# Nanobody designs against hydrogenase maturation factor HypA

Target, hydrogenase maturation factor HypA from Cyanophyceae: MAELWLMQNLLETAVNRARQLGAHHIHEIKIQIGAASDVTPESLAQAFEVVKNGTIAQDAHLHSEYLPIVCYCATCNVEFQPIDPLYQCPECHQPYCEIRQGQELELNDLEIS

Starting nanobody, numbered sequentially from its first residue: QVQLQESGGGLVQAGGSLRLSCAASRSRGVILSTNWYRQPPGMQRELVATITFNGITNYADSVKGRFTISRDRARNTVYLQMNSLKPEDTGVYYCNAVIYYSREGLTLDYWGQGTQVTVSS

Modelled complex:
């Protein structure tokens, strides 16, 4: 399941960062999830409960920050946050505008000791 | 539908350098990895370098130490810096993106059109 693989890789990044800082435990992991990734906080939380075992994060809590989709209409030269599933430009109504933000899936912060 | 655009290929003398670019259109889903393949004349396509969504890189033994894959997240672009080029590095270089669509539970491969690299002796 790709969510397990994704979460394993995020956790590896968190553990490596924590060890570089001299930490022995991770208490919280904060990630950013872009709305365009289609990955849900719930699916990553489920994956986290599986992959955290046997690591310095085994007692940690996973927290997610959800970021909005930002699109661009080249015809109108405007950025907008779409309100519809077709990503229509609010000025010319052209669908399928370019996604400029919302694909984030990144480690944001750690609480360690 | 993701579109991949390669650039930066060309003719170079042995020992020279080239930098390839692979610009990806943004779309829904997660790019699990972006990969460079090459197809030497008369041979099958072979994997050259990989970069994962969290920045882990891997290289074919034949290019290790000479090629470097990197990513510019703001431009949604992956680069292949090719140093100390050899005639054996000649071929068409293809960008490949592996994308996971969580809603569909599907993983799909996307390919660029390729860019020619020719290394003369």
């Amino acid at each position: 399941m790709a969510e397990l693989w994704l979460m394993q890789n995020l956790l590896e990044t968190a553990v490596n960062r924590a060890r570089q800082l001299g930490a022995h435990h991770i208490h919280e992991i904060k990630i950013q999830i872009g709305a365009a990734s289609d990955v849900t906080p719930e699916s990553l939380a489920q994956a986290f409960e599986v992959v955290k075992n046997g690591t310095i994060a085994q007692d940690a809590h996973l927290h997610s920050e959800y970021l909005p989709i930002v699109c661009y209409c080249a015809t109108c030269n405007v950025e907008f946050q779409p309100i519809d599933p077709l990503y229509q430009c609010p000025e010319c109504h052209q669908p399928y505008c370019e996604i400029r933000q919302g694909q984030e899936l990144e480690l944001n912060d750690l609480e360690i000791s | 539908q993701v579109q991949l655009q390669e650039s930066g290929g060309g003719l170079v003398q042995a020992g020279g350098s080239l930098r390839l670019s692979c610009a990806a259109s943004r779309s829904r889903g997660v790019i699990l990895s972006t990969n460079w393949y090459r197809q030497p004349p008369g041979m099958q396509r072979e994997l050259v370098a990989t970069i994962t969504f969290n920045g882990i890189t891997n290289y074919a033994d034949s290019v290790k130490g000479r090629f470097t894959i990197s990513r510019d997240r703001a431009r949604n672009t992956v680069y292949l810096q090719m140093n100390s080029l050899k005639p054996e590095d000649t071929g068409v270089y293809y960008c490949n993106a592996v994308i996971y669509y969580s809603r569909e539970g599907l993983t799909l491969d996307y390919w660029g059109q390729g860019t020619q690299v020719t290394v003369s002796s």

The structures and binding outcomes on this page were all computed with a structure prediction model, and none was measured in the laboratory.

## 1. Arg26→Tyr

The first design changed Arg26, in CDR1 of the binder, to tyrosine. The arginine lay against Ile99, Arg100 and Gln103 of the target. Incorporating Arg26→Tyr was predicted to boost affinity, so Tyr26 was carried forward into the parent sequence. The new tyrosine rested on target Gln103 and hydrogen-bonded to it through its backbone, while binder Asn76 gained a hydrogen bond to the same residue. One likely reason is that the replacement took a positive charge away from target Arg100.

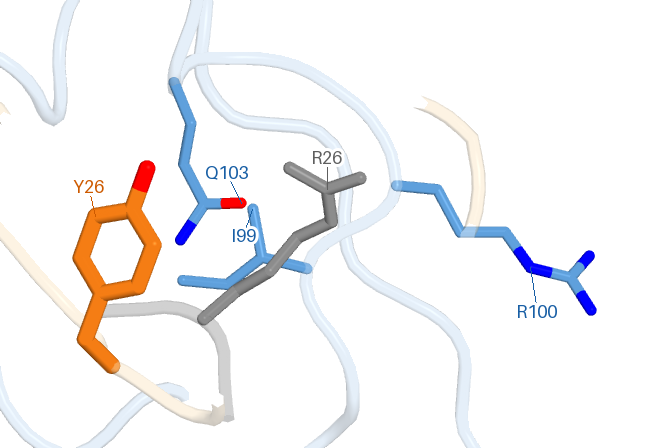
Arg26→Tyr near target Ile99, Arg100 and Gln103, with the old side chain in gray, the new one in orange and the target's residues in blue. Dashes in these pictures mark polar contacts in a single prediction; the description keeps to bonds found in a majority of the models.

## 2. Ser27→Glu

Next door in CDR1, Ser27 was replaced by glutamate. In the parent sequence this serine touched target Tyr87 and formed a backbone hydrogen bond to it. With Ser27→Glu applied to the binder, binding was predicted to go down sharply, and Ser27 was kept. The model gave no reliable placement for the variant, so its contacts cannot be described. A charged side chain was probably a poor match for the aromatic face of Tyr87.

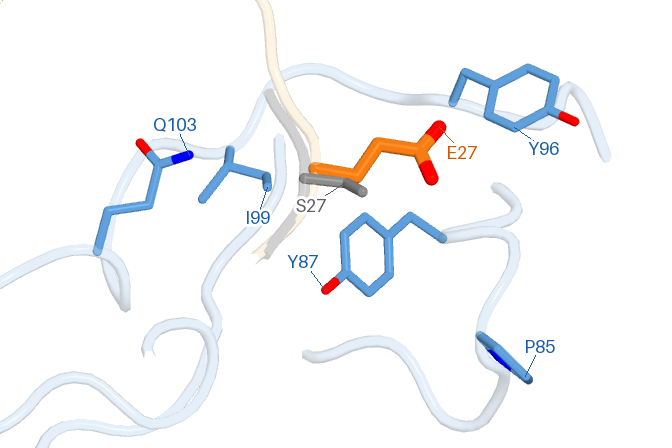
Ser27→Glu laid onto the earlier design's pose, with target Pro85, Tyr87, Tyr96, Ile99 and Gln103.

## 3. Ser27→Trp and Phe53→Val

This design paired Ser27→Trp with Phe53→Val in CDR2. Ser27 touched target Tyr87, while Phe53 reached Trp5, Leu6, Asn9, Leu10 and Leu105 of the target. For binding to the target, the pair was predicted to be very harmful, and neither replacement was kept. Trp27 held on to Tyr87 and added Tyr96 and Ile99, but Val53 touched only Trp5. The smaller valine may have given up too much nonpolar contact, although the pair does not show how much each replacement contributed.

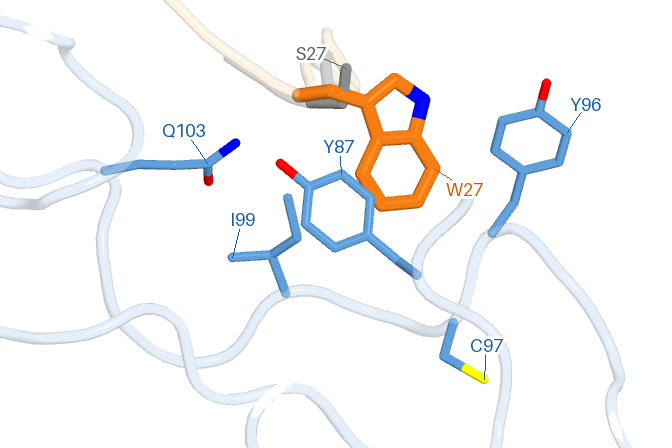
Ser27→Trp beside target Tyr87, Tyr96, Cys97, Ile99 and Gln103.

## 4. Arg28→Gly

Arg28, also in CDR1, was changed to glycine. The arginine formed a salt bridge with target Asp38. Incorporating Arg28→Gly was predicted to reduce affinity by a wide margin, and the parent sequence kept its arginine. No dependable pose came out of the model. Glycine has no side chain with which to answer the negative charge of Asp38, which probably explains much of the loss.

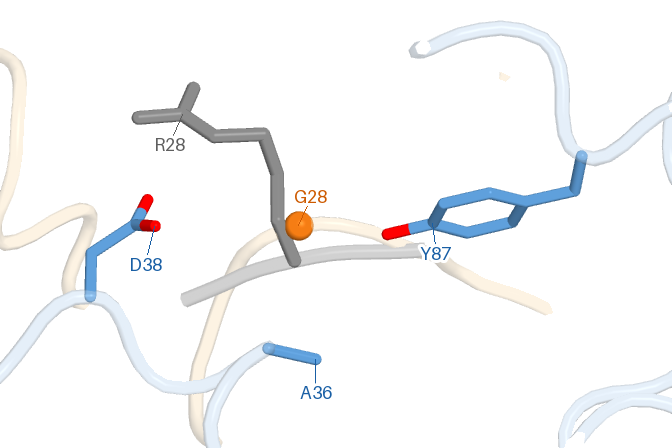
Arg28→Gly laid onto the earlier design's pose, with target Ala36, Asp38 and Tyr87.

## 5. Asn54→Arg and Tyr100→Lys

Two loops changed together here: Asn54→Arg in CDR2 and Tyr100→Lys in CDR3. Asn54 hydrogen-bonded to the backbone of target Asn9 and to target Thr13. Tyr100 lay against target Ala2, Glu3 and Leu6, with a hydrogen bond to Glu3. With both replacements applied to the binder, binding was predicted to fall steeply, and both were dropped. Neither new side chain could be placed with confidence. Lysine lacks the aromatic ring of Tyr100, a possible cause, but this design cannot separate the two effects.

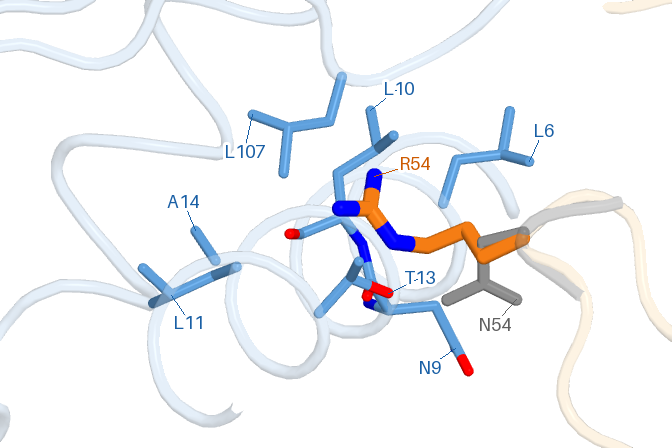
Asn54→Arg laid onto the earlier design's pose, with target Leu6, Asn9, Leu10, Leu11, Thr13, Ala14 and Leu107.

## 6. Tyr26→Ala

The new Tyr26 was cut back to alanine. Tyr26 rested on target Gln103 and hydrogen-bonded to it through its backbone. For binding to the target, Tyr26→Ala was predicted to be harmful, and the tyrosine stayed. Ala26 touched Ile99 instead, and the hydrogen bonds to Gln103 from both position 26 and binder Asn76 disappeared. The small alanine probably offered too little surface to hold this edge of the interface.

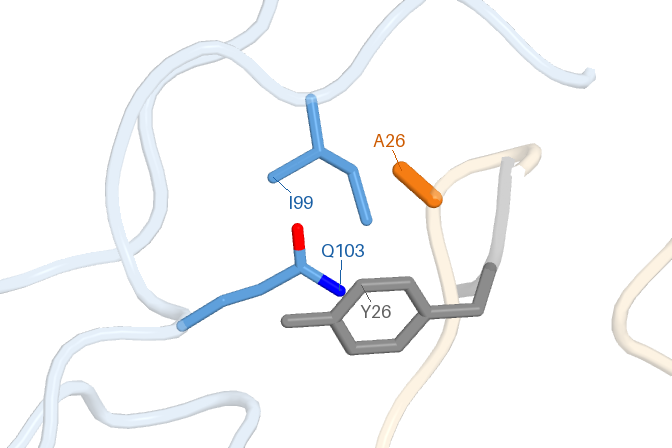
Tyr26→Ala beside target Ile99 and Gln103.

## 7. Tyr100→Gly

Tyr100 in CDR3 was then changed alone, to glycine. It covered target Ala2, Glu3 and Leu6 and hydrogen-bonded to Glu3. Incorporating Tyr100→Gly was predicted to reduce affinity severely, so the parent sequence was unchanged. The model did not settle on a trustworthy arrangement. Glycine removes both the aromatic ring and the hydroxyl group, and so probably most of what this position offered the target.

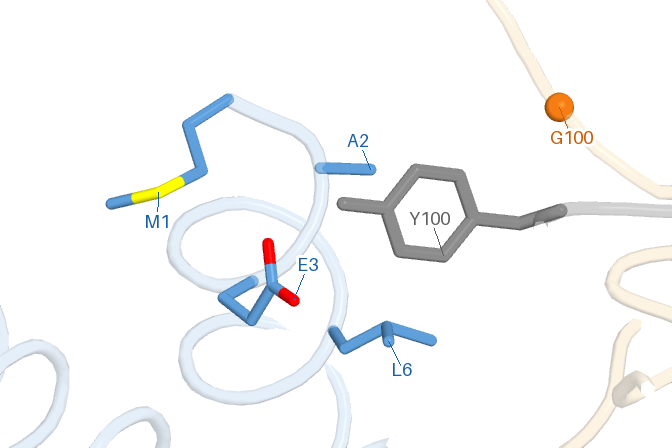
Tyr100→Gly laid onto the earlier design's pose, with target Met1, Ala2, Glu3 and Leu6.

## 8. Arg103→Tyr

Further along CDR3, Arg103 became tyrosine. Like Arg28, this arginine formed a salt bridge with target Asp38. With Arg103→Tyr applied to the binder, binding was predicted to drop heavily, and Arg103 was retained. The variant's contacts could not be modelled reliably. Tyrosine is bulky and polar but carries no positive charge to pair with Asp38, which is the likeliest weakness.

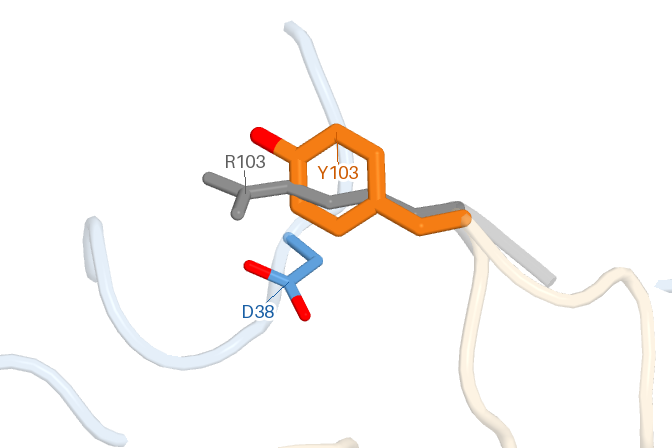
Arg103→Tyr laid onto the earlier design's pose, with target Asp38.

## 9. Ser27→Met

Position 27 in CDR1 was revisited, with methionine in place of serine. Ser27 touched only target Tyr87, which also received its backbone hydrogen bond. For binding to the target, Ser27→Met was predicted to be beneficial, and Met27 joined Tyr26 in the parent sequence. The backbone hydrogen bond remained, and the longer side chain reached Leu86 and Tyr96 as well as Tyr87. An uncharged, nonpolar side chain probably suits this largely nonpolar patch.

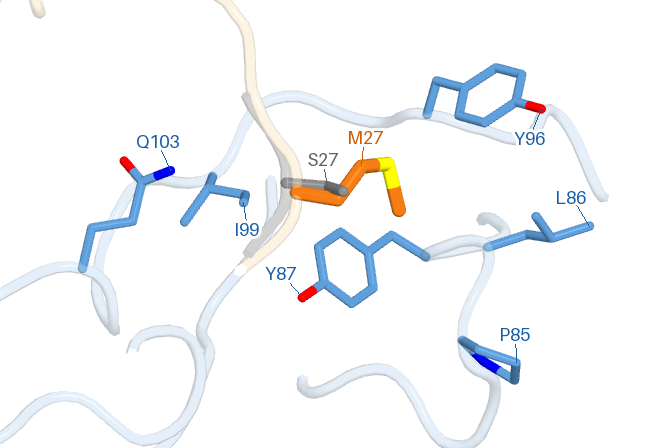
Ser27→Met beside target Pro85, Leu86, Tyr87, Tyr96, Ile99 and Gln103.

## 10. Tyr26→Gln and Leu32→Val

Two CDR1 positions changed at once: Tyr26→Gln and Leu32→Val. Tyr26 sat on target Gln103, and Leu32 touched target Trp5 and Leu6. Incorporating the pair was predicted to reduce affinity, and both original residues stayed. Gln26 made no lasting contact with the target, and Val32 kept Trp5 but lost Leu6. Both changes gave up contact surface, which may explain the result, but their shares are unknown.

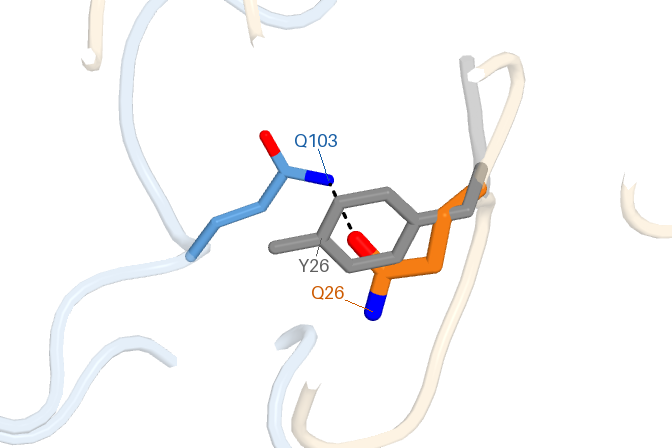
Tyr26→Gln beside target Gln103.

## 11. Thr52→Leu and Thr107→Ile

This design joined Thr52→Leu in CDR2 to Thr107→Ile in CDR3. Neither threonine had a steady contact with the target in the parent sequence. With both replacements applied to the binder, binding was predicted to go up, and both were carried forward. Leu52 now lay against target Trp5, whereas Ile107 still touched nothing on the target. Nonpolar contact with the tryptophan is a plausible source of the gain, but the two replacements were never tested apart.

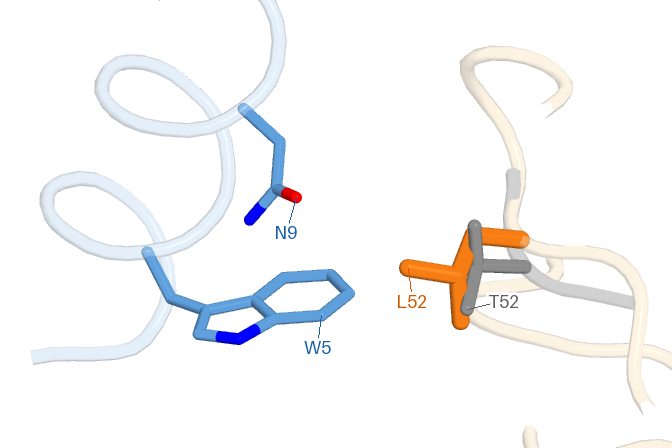
Thr52→Leu beside target Trp5 and Asn9.

## 12. Tyr26→Val and Arg28→Tyr

Here Tyr26→Val and Arg28→Tyr were combined in CDR1. Tyr26 contacted target Gln103, and Arg28 formed its salt bridge with target Asp38. For binding to the target, this pair was predicted to be extremely harmful, and neither was adopted. Val26 kept only the backbone hydrogen bond to Gln103. Tyr28 touched Ala36 and Asp38, but without a salt bridge. The missing positive charge probably mattered, though the change at position 26 may have contributed.

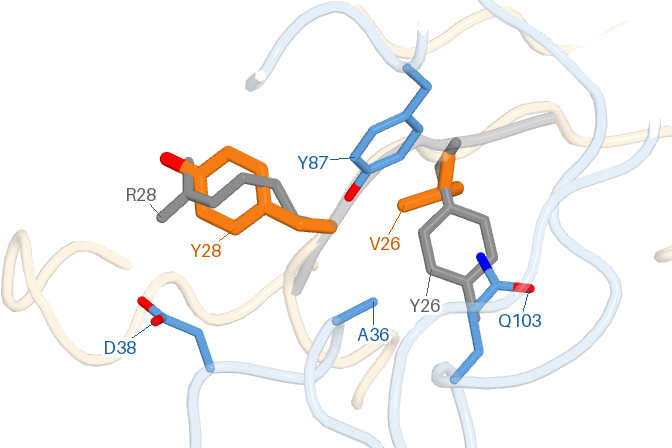
Arg28→Tyr and Tyr26→Val beside target Ala36, Asp38, Tyr87 and Gln103.

## 13. Asn54→Leu

Asn54, in CDR2, was replaced by leucine. The asparagine hydrogen-bonded to the backbone of target Asn9 and to target Thr13. Incorporating Asn54→Leu was predicted to reduce affinity drastically, so Asn54 remained. Leu54 touched target Leu10 and formed neither hydrogen bond. A bulky nonpolar side chain is perhaps poorly suited to a spot beside the polar Asn9 and Thr13.

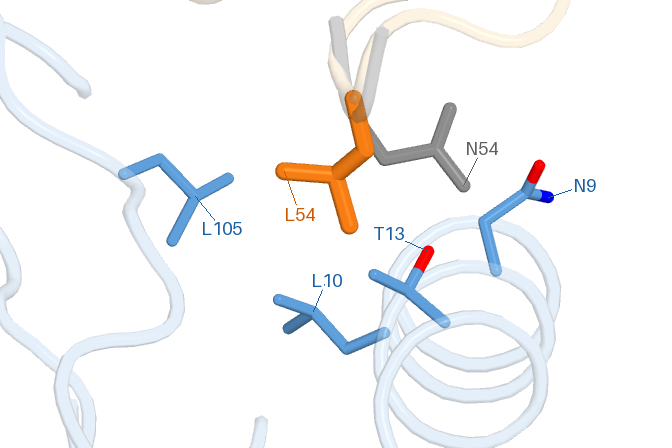
Asn54→Leu beside target Asn9, Leu10, Thr13 and Leu105.

## 14. Val30→Met and Ser102→Leu

Val30→Met in CDR1 was tried with Ser102→Leu in CDR3. Val30 touched target Ser37 and Leu105. Ser102 hydrogen-bonded to target Glu3 and lay against Asp38 and Val39. With the pair applied to the binder, binding was predicted to go down greatly, and the parent sequence was left alone. No credible placement was obtained for either side chain. Leucine cannot replace the serine's hydrogen bond to Glu3, a possible cause, but the effect of Met30 is not separated.

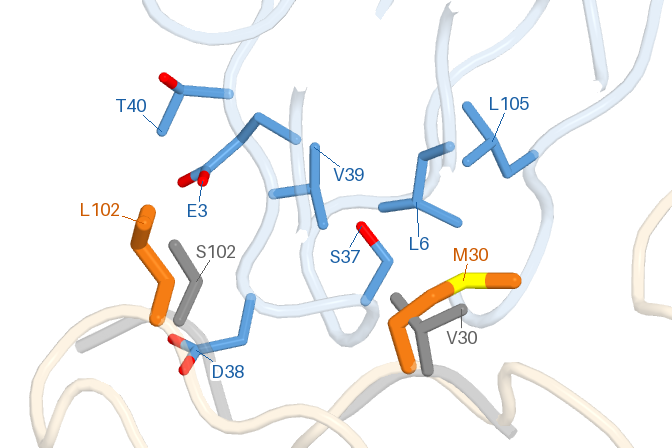
Val30→Met and Ser102→Leu laid out with target Glu3, Leu6, Ser37, Asp38, Val39, Thr40 and Leu105.

## 15. Asn54→Gly

Asn54 was next reduced to glycine, removing the side chain that hydrogen-bonded to the backbone of target Asn9 and to target Thr13. For binding to the target, Asn54→Gly was predicted to be inconsequential, and the asparagine was kept. Gly54 made only faint contact with Asn9 and Thr13, and the salt bridge between binder Arg73 and target Glu106 was also lost. The contacts alone do not explain why so little changed.

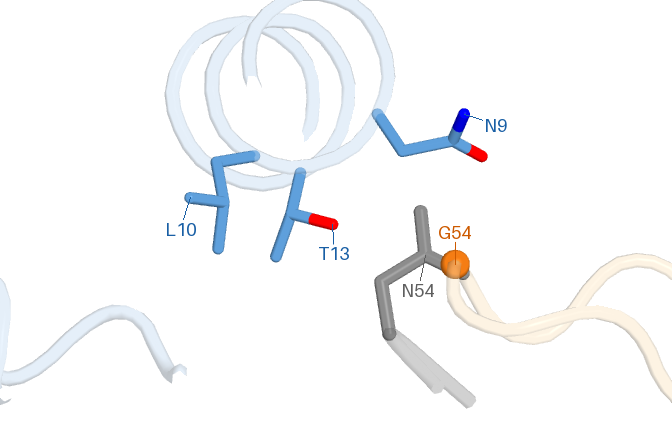
Asn54→Gly beside target Asn9, Leu10 and Thr13.

## 16. Leu52→Ile

Leu52, the CDR2 residue lying against target Trp5, was changed to isoleucine. Incorporating Leu52→Ile was predicted not to alter affinity appreciably, and Leu52 stayed. Ile52 touched Trp5 as well. The two side chains are similar in size and equally nonpolar, which probably makes them interchangeable here.

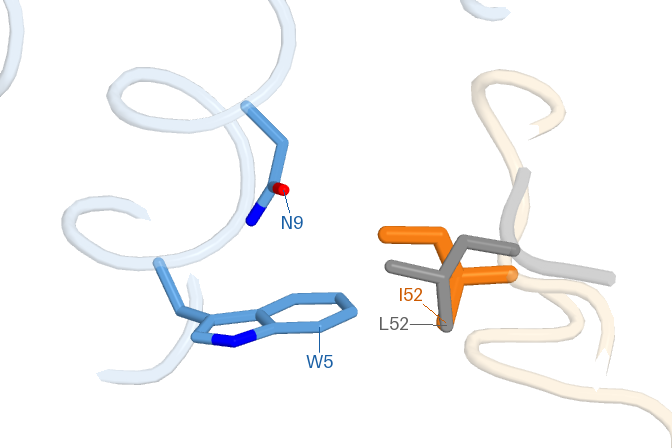
Leu52→Ile beside target Trp5 and Asn9.

## Final design

The best design overall was the parent sequence carrying Arg26→Tyr, Ser27→Met, Thr52→Leu and Thr107→Ile. Its predicted binding was far better than that of the starting nanobody.

Final nanobody: QVQLQESGGGLVQAGGSLRLSCAASYMRGVILSTNWYRQPPGMQRELVATILFNGITNYADSVKGRFTISRDRARNTVYLQMNSLKPEDTGVYYCNAVIYYSREGLILDYWGQGTQVTVSS

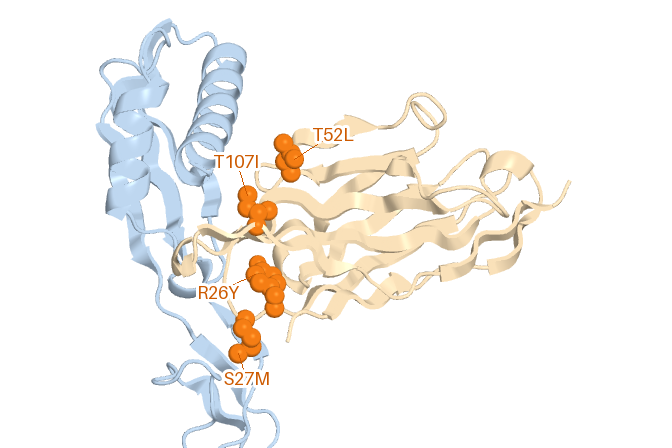
The whole final complex, with the target in pale blue, the binder in pale orange and the side chains that differ from the start as orange spheres.

## What this target wants from a binder

The predictions favor positive charge facing target Asp38. Arg28 and Arg103 both pair with it, and no replacement tried at either position was tolerated, although Arg28→Tyr was tested only alongside another change.

They favor tyrosine at position 100, over Ala2, Glu3 and Leu6 of the target; glycine alone was very costly there. At position 26, tyrosine beside target Gln103 was preferred to arginine and alanine. Glutamine and valine also did poorly, but only in pairs.

Position 27 wants a nonpolar, flexible side chain such as methionine against Leu86, Tyr87 and Tyr96, and glutamate should be avoided. Tryptophan remains unresolved. Position 52 accepts leucine or isoleucine against Trp5, though the gain over threonine arrived together with Thr107→Ile.

At position 54, asparagine and glycine were about equal, and leucine is best avoided. Phe53, Leu32, Val30 and Ser102 make contacts that look worth keeping, but each was changed only in a pair, so their individual importance remains uncertain.